# Nanobody substitutions against a DNA-packaging protein

Target, a DNA-packaging protein or possibly one domain of it: MDFLAKVKTALGITSDYMDDLLSVYIDEVKQYMLGAGVDPMVVESEKSTGCIIRGVADLWNYGKGDATLSPYFRERVVQLCREDA

Starting nanobody: QVQLVESGGGLVQAGGSLRLSCAASGSTSGILARGWYRQAPGKQRELVAAITSSGYIYYADSVKGRFTLSRDNAKNTVYLQMNSLKPEDTAVYYCNVTDDGEYWGQGTQVTVSS

In silico complex, binder last:
Amino acid sequence: MDFLAKVKTALGITSDYMDDLLSVYIDEVKQYMLGAGVDPMVVESEKSTGCIIRGVADLWNYGKGDATLSPYFRERVVQLCREDA
Amino acid sequence: QVQLVESGGGLVQAGGSLRLSCAASGSTSGILARGWYRQAPGKQRELVAAITSSGYIYYADSVKGRFTLSRDNAKNTVYLQMNSLKPEDTAVYYCNVTDDGEYWGQGTQVTVSS
Repeated sequence: MDFLAKVKTALGITSDYMDDLLSVYIDEVKQYMLGAGVDPMVVESEKSTGCIIRGVADLWNYGKGDATLSPYFRERVVQLCREDA
Repeated sequence: QVQLVESGGGLVQAGGSLRLSCAASGSTSGILARGWYRQAPGKQRELVAAITSSGYIYYADSVKGRFTLSRDNAKNTVYLQMNSLKPEDTAVYYCNVTDDGEYWGQGTQVTVSS
């Protein structure tokens, strides 16, 4: 599933010049979710959209200090571990 | 401001290896990512590999398993080790630093002959 457009809409990003970097952060969030035990088919499903958006928003913090994944994000990942695709 | 100095490009036979280096100098706070892009003649620039502020390393599918990105924070330098090179890897390779803006190196030519 291509999450880039949904992430850009949620973050209010209207230009294309950050698309490569946004895609890298989406990949980082997906890899975290897989490592935490989310089913690969669930990771790529619409069920993951909100979780992916939150994870990218958490990491998208240049110039503002250390980027960390929030407790809210981590709780959503736990919930997704119980989901079937 | 950030200045980026690239080195390590050249001509190599298919199957060979090259190591690119990118040393950064100047003020670099709030870095989102460091990495390498490439652009072949007549093609759009594409991201090859990047390391994020958290230390996550991304590779384009076309280079996974062949290229390795690393960094030396003490030298403020990132490296791209390119192994098992193919003619399709021929391009100008650009070092990039992204923070609240983008900074680019001058580009270094990599040519892979068959």

The site centred on a helical stretch of the target, where the nonpolar side chains of Leu21, Val24 and Tyr25 lay among the acidic Asp20, Asp27 and Glu28. The nanobody met it with all three CDRs and with framework residues Tyr37 and Leu47. Positions are numbered sequentially along each chain, not by an antibody scheme.

All structures and binding outcomes here were computed, not measured. Each mutant was compared with the parent sequence, meaning the best design up to that point.

## CDR2 and the acidic helix

The first mutant was Tyr56His. The binder's Tyr56, in CDR2, lay against target Val24, Asp27, Glu28 and Gln31 and hydrogen-bonded to Asp27. Upon this substitution, the complex was predicted to form less readily. No reliable pose emerged, but histidine's smaller ring may have been unable to cover the helix and reach Asp27 at once.

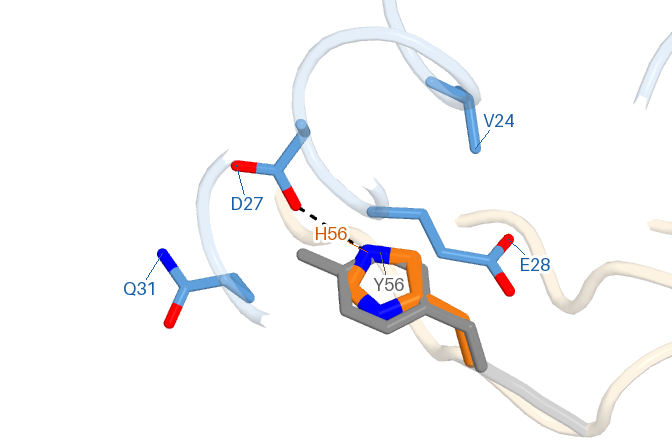
Tyr56His beside target Val24, Asp27, Glu28 and Gln31, with the old side chain gray, the new one orange and target residues blue. Only one of the repeated predictions is pictured each time, with dashes for its possible hydrogen bonds; the text goes by what most predictions agree on, which may be fewer bonds.

Tyr56Thr put a short, branched side chain in place of the same ring. It made predicted binding much weaker, and the pose was again uncertain. Threonine retained a hydroxyl, but presumably held it too near the backbone to stand in for tyrosine's.

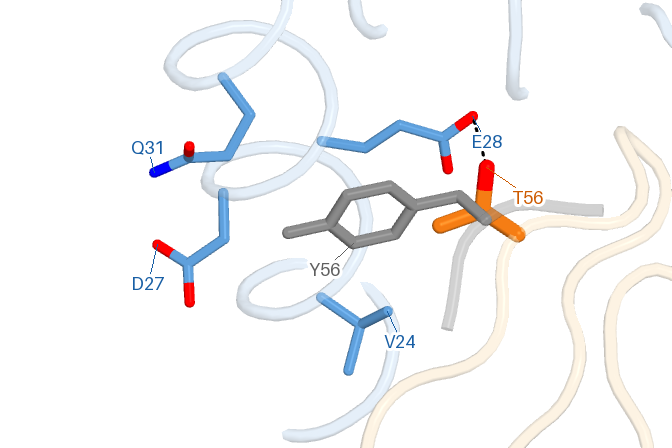
Tyr56Thr with target Val24, Asp27, Glu28 and Gln31.

Ser54Thr altered a CDR2 residue that hydrogen-bonded to target Glu28. Predicted affinity was about maintained, and the parent sequence stayed. Thr54 kept the bond and added a contact with target Ala67, apparently too minor to matter.

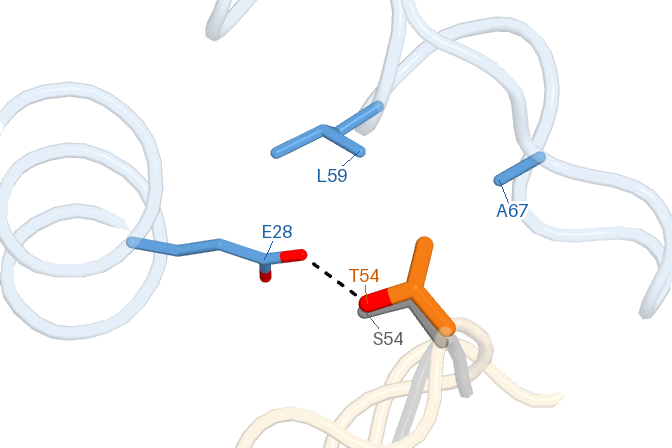
Ser54Thr with target Glu28, Leu59 and Ala67.

Thr52Ser/Tyr56Arg changed the tyrosine together with binder Thr52, which rested on target Tyr25 and also hydrogen-bonded to Glu28. The modelled complex formed far less readily, with no dependable pose. Arginine might seem suited to an acidic helix, but charge may have been a poor exchange for the ring's packing. This pair could not separate the two effects.

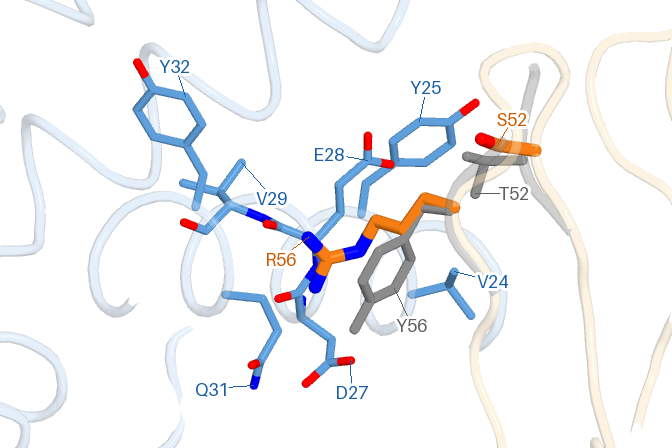
Thr52Ser/Tyr56Arg laid onto the parent's pose, near target Val24, Tyr25, Asp27, Glu28 and Gln31.

## CDR3 and CDR1 around target Leu21

Thr98Val replaced a hydroxyl with a methyl group at a CDR3 position touching target Met18 and Leu21. It made predicted binding essentially no different and was not retained here. Valine, nearly the same shape as threonine, touched the same two residues.

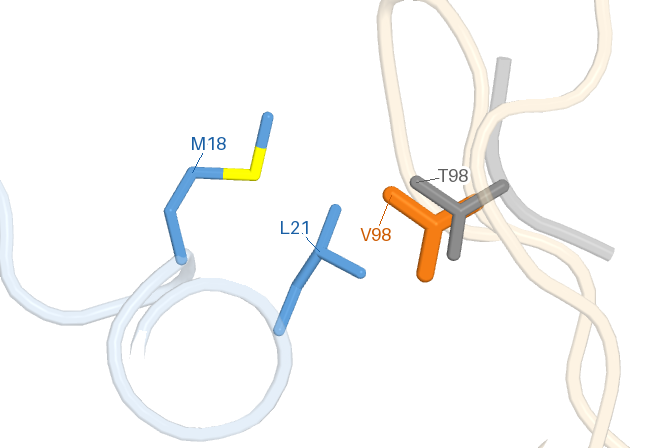
Thr98Val with target Met18 and Leu21.

Leu32Lys/Ser54Thr combined the earlier CDR2 substitution with one in CDR1, where Leu32 contacted target Leu21 and Tyr62 and its backbone hydrogen-bonded to Tyr25. Predicted affinity increased, and this mutant became the parent sequence. Lys32 still lay against Leu21 and now hydrogen-bonded to the backbone of target Trp60, while Thr54 contacted Glu28 and Ala67 as before. Since Ser54Thr alone had been neutral, lysine was the likelier contributor, perhaps because it offers both a nonpolar stem and a polar tip.

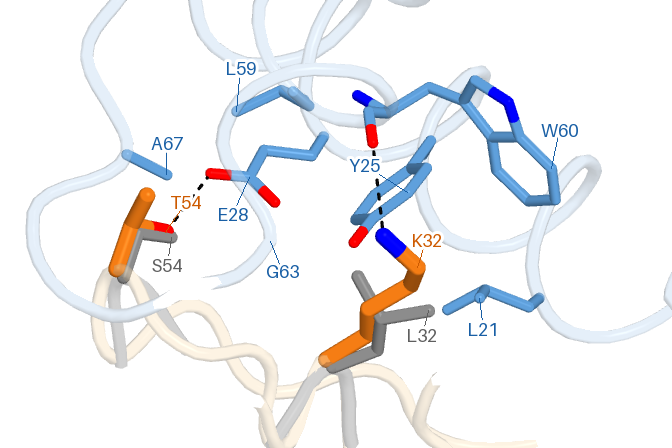
Leu32Lys/Ser54Thr with target Leu21, Tyr25, Glu28, Trp60 and Ala67.

## CDR2 opposite target Asp27 and Glu28

Thr54Asn/Tyr56Asp replaced the binder residues that hydrogen-bonded to target Glu28 and Asp27, respectively. Predicted binding became much weaker, and the nanobody could not be placed with confidence. Aspartate removed the ring and probably brought a negative charge near two target carboxylates. Asparagine's share of the loss was unknown.

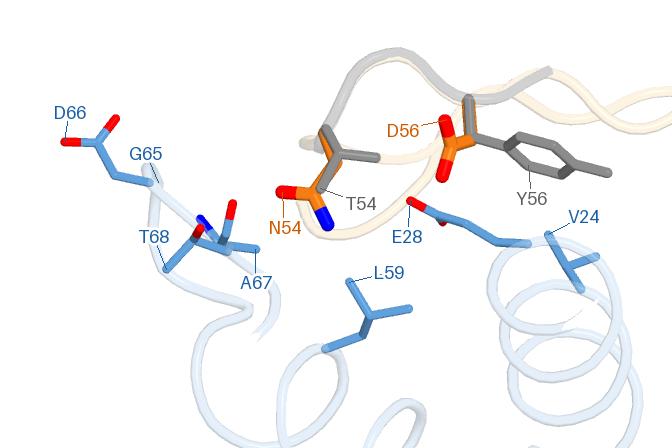
Thr54Asn/Tyr56Asp laid onto the parent's pose, near target Val24, Glu28, Leu59 and Ala67.

## CDR3 and the target's Tyr17 loop

Glu102Gln neutralised a CDR3 side chain that only grazed target Tyr17. The complex was predicted to form more readily, and the substitution was carried forward. Gln102 hydrogen-bonded to the Tyr17 backbone. An amide can donate a hydrogen bond where a carboxylate cannot, and shedding a negative charge may also have helped against this acidic target.

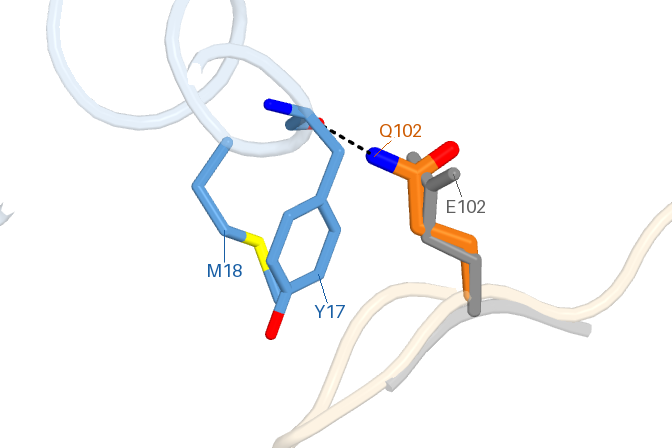
Glu102Gln with target Tyr17 and Met18.

## The helix face around target Val24

Ala33Leu/Thr52Glu enlarged a CDR1 residue that just reached target Leu21 and replaced the threonine contacting Tyr25 and Glu28. Computed affinity held about level, so the parent sequence was kept. Leu33 packed against Leu21 and Val24, while Glu52 lay on Val24 and Tyr25 with its charge close to that of Glu28. Binder Lys32 lost its bond to Trp60, and a backbone bond to Tyr17 passed from binder Asp100 to Gln102. Extra packing may have offset the repulsion, though neither substitution was tried alone.

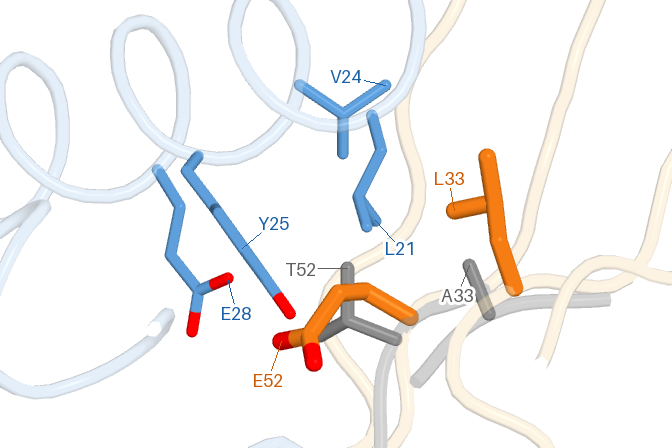
Ala33Leu/Thr52Glu with target Leu21, Val24, Tyr25 and Glu28.

Tyr56Ile/Tyr58Trp changed both CDR2 tyrosines: Tyr56 on target Asp27, Glu28 and Gln31, and Tyr58 on Val24 and Asp27. The modelled complex formed far less readily. The nanobody shifted, putting Ile56 against Tyr25, Glu28 and Leu59 and leaving Trp58 on Val24 alone. Despite some new packing elsewhere, binder Thr52 and Thr54 both lost their bonds to Glu28. The tyrosines may therefore have helped hold CDR2 in register with the helix.

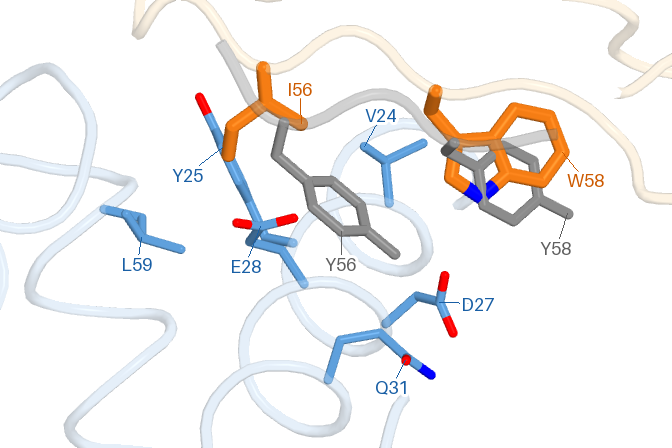
Tyr56Ile/Tyr58Trp with target Val24, Tyr25, Asp27, Glu28, Gln31 and Leu59.

## CDR1 beside target Trp60

Lys32Trp replaced the lysine that lay on target Leu21 and bonded to the Trp60 backbone. It made predicted binding weaker. The indole reached widely, touching Met18, Leu21, Trp60, Gly63 and Lys64, and binder Tyr56 regained contact with Val24. However, the bond to Trp60 was gone, as was binder Leu47's contact with Asp20. Broader contact apparently did not compensate for losing a flexible, positively charged side chain.

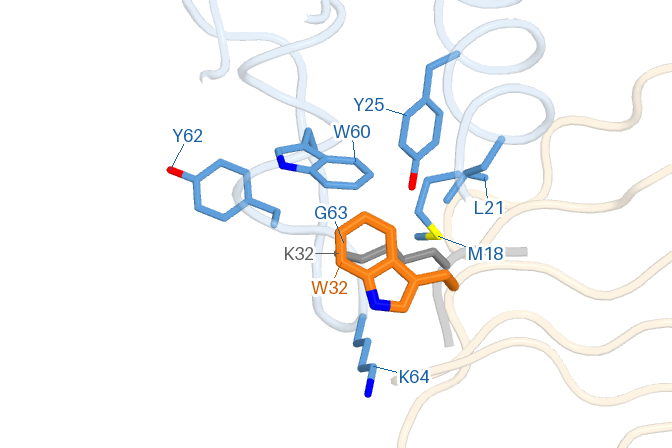
Lys32Trp with target Met18, Leu21, Trp60, Gly63 and Lys64.

## CDR3 around target Met18

Asp99Glu/Gly101Arg changed two CDR3 residues that only brushed target Met18. Predicted affinity was roughly maintained, and neither substitution was kept. Both new side chains remained peripheral, which probably explained the indifference, although binder Asp100 lost its backbone bond to Tyr17.

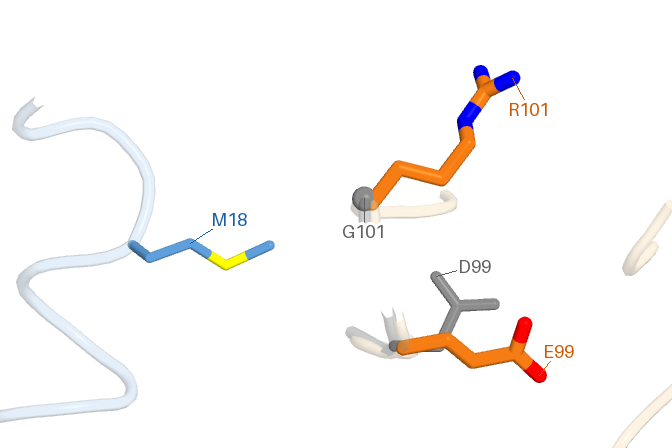
Asp99Glu/Gly101Arg with target Met18.

Thr98Val was then tried in the parent sequence carrying Lys32, Thr54 and Gln102, where Thr98 packed against target Met18. This time the complex was predicted to form more readily, and the mutant became the parent sequence. Val98 still contacted Met18, and the differences lay elsewhere. Binder Ser53 bonded to the backbone of target Gly63, and Gln102 gained packing and a backbone bond with Tyr17. Binder Leu47 left Asp20, and Asp100 lost its backbone bond to Tyr17. Valine suits a methionine neighbour, but its earlier neutrality suggested a benefit that depended on the surrounding sequence.

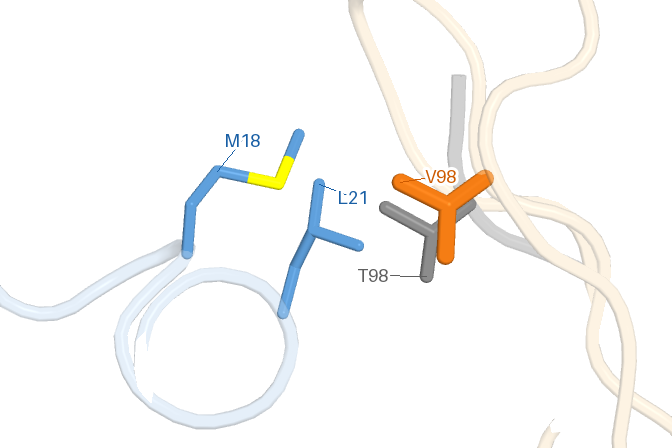
Thr98Val with target Met18 and Leu21.

## Binder position 56 on the helix

Tyr56Arg, now on its own, replaced the ring that bonded to target Asp27 and lay along Glu28 and Gln31. It made predicted binding much weaker and yielded no trustworthy pose. Arginine was thus damaging without Thr52Ser, supporting the inference that opposite charge could not replace tyrosine's shape here.

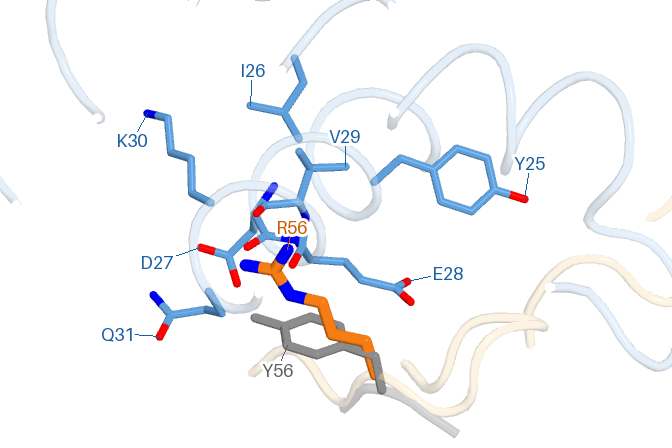
Tyr56Arg laid onto the parent's pose, near target Asp27, Glu28 and Gln31.

## The tip of CDR3

Asp99Thr removed a charge from a binder residue in marginal contact with target Met18. Computed affinity stayed about the same, and the parent sequence stood. Thr99 was just as marginal, and binder Ser53's bond to Gly63 disappeared at no evident cost.

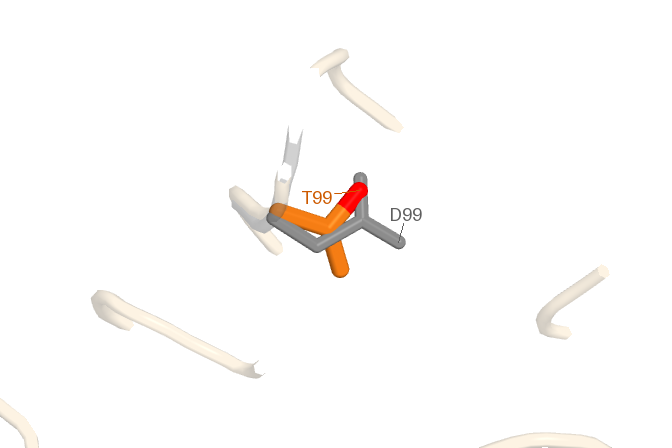
Asp99Thr, with no target residue close enough to be drawn.

Asp99Thr/Asp100Ser also replaced binder Asp100, which formed a salt bridge with target Lys64. The complex was predicted to form about as readily, and the pair was not adopted. Both new residues merely skimmed Met18, and the salt bridge and the Ser53 bond were lost. The bridge may have been worth little, as is common for charge pairs exposed to water.

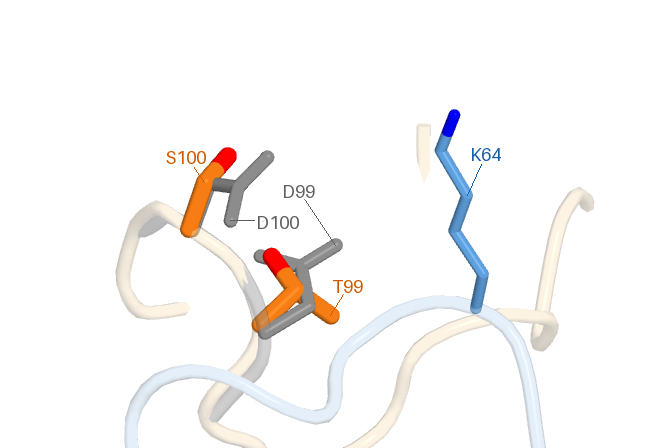
Asp99Thr/Asp100Ser with target Lys64.

## The assembled interface

The best design carried Leu32Lys/Ser54Thr/Thr98Val/Glu102Gln. Its predicted binding was far stronger than that of the starting nanobody, and its interface was modelled with confidence.

Final sequence: QVQLVESGGGLVQAGGSLRLSCAASGSTSGIKARGWYRQAPGKQRELVAAITSTGYIYYADSVKGRFTLSRDNAKNTVYLQMNSLKPEDTAVYYCNVVDDGQYWGQGTQVTVSS

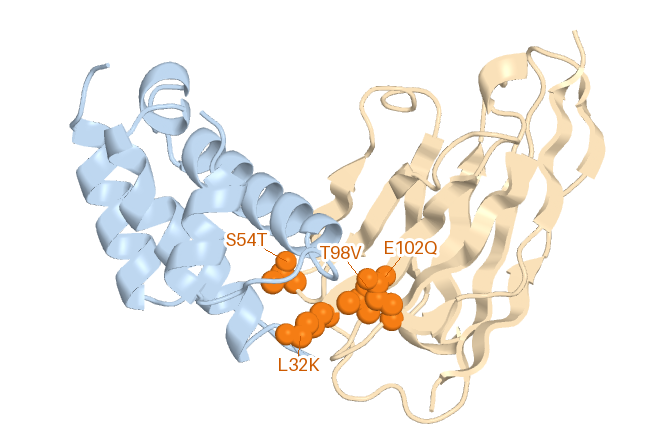
The final complex, with the target pale blue, the binder pale orange and the side chains that differ from the start as orange spheres.

The predictions favored, above all, tyrosine at binder position 56, packed along the target helix and hydrogen-bonded to Asp27. Every mutant lacking it fared worse, whether the replacement was histidine, threonine, arginine, aspartate or isoleucine, though the last two came only in pairs. Around it, the best model had Tyr58 on target Val24 and Asp27, small hydroxyl side chains at 52 and 54 bonding to Glu28, and Tyr37 bonding to Asp20.

Beyond CDR2, the predictions favored lysine at binder position 32, spanning target Leu21 and the Trp60 backbone, and a neutral amide at 102 against Tyr17. Valine at 98, against Met18, helped only in the later background. Binder positions 99 to 101 tolerated the substitutions tried without gaining from them. The changes to avoid, by these predictions, were replacing Tyr56, even with a complementary charge, and placing bulky tryptophan at 32.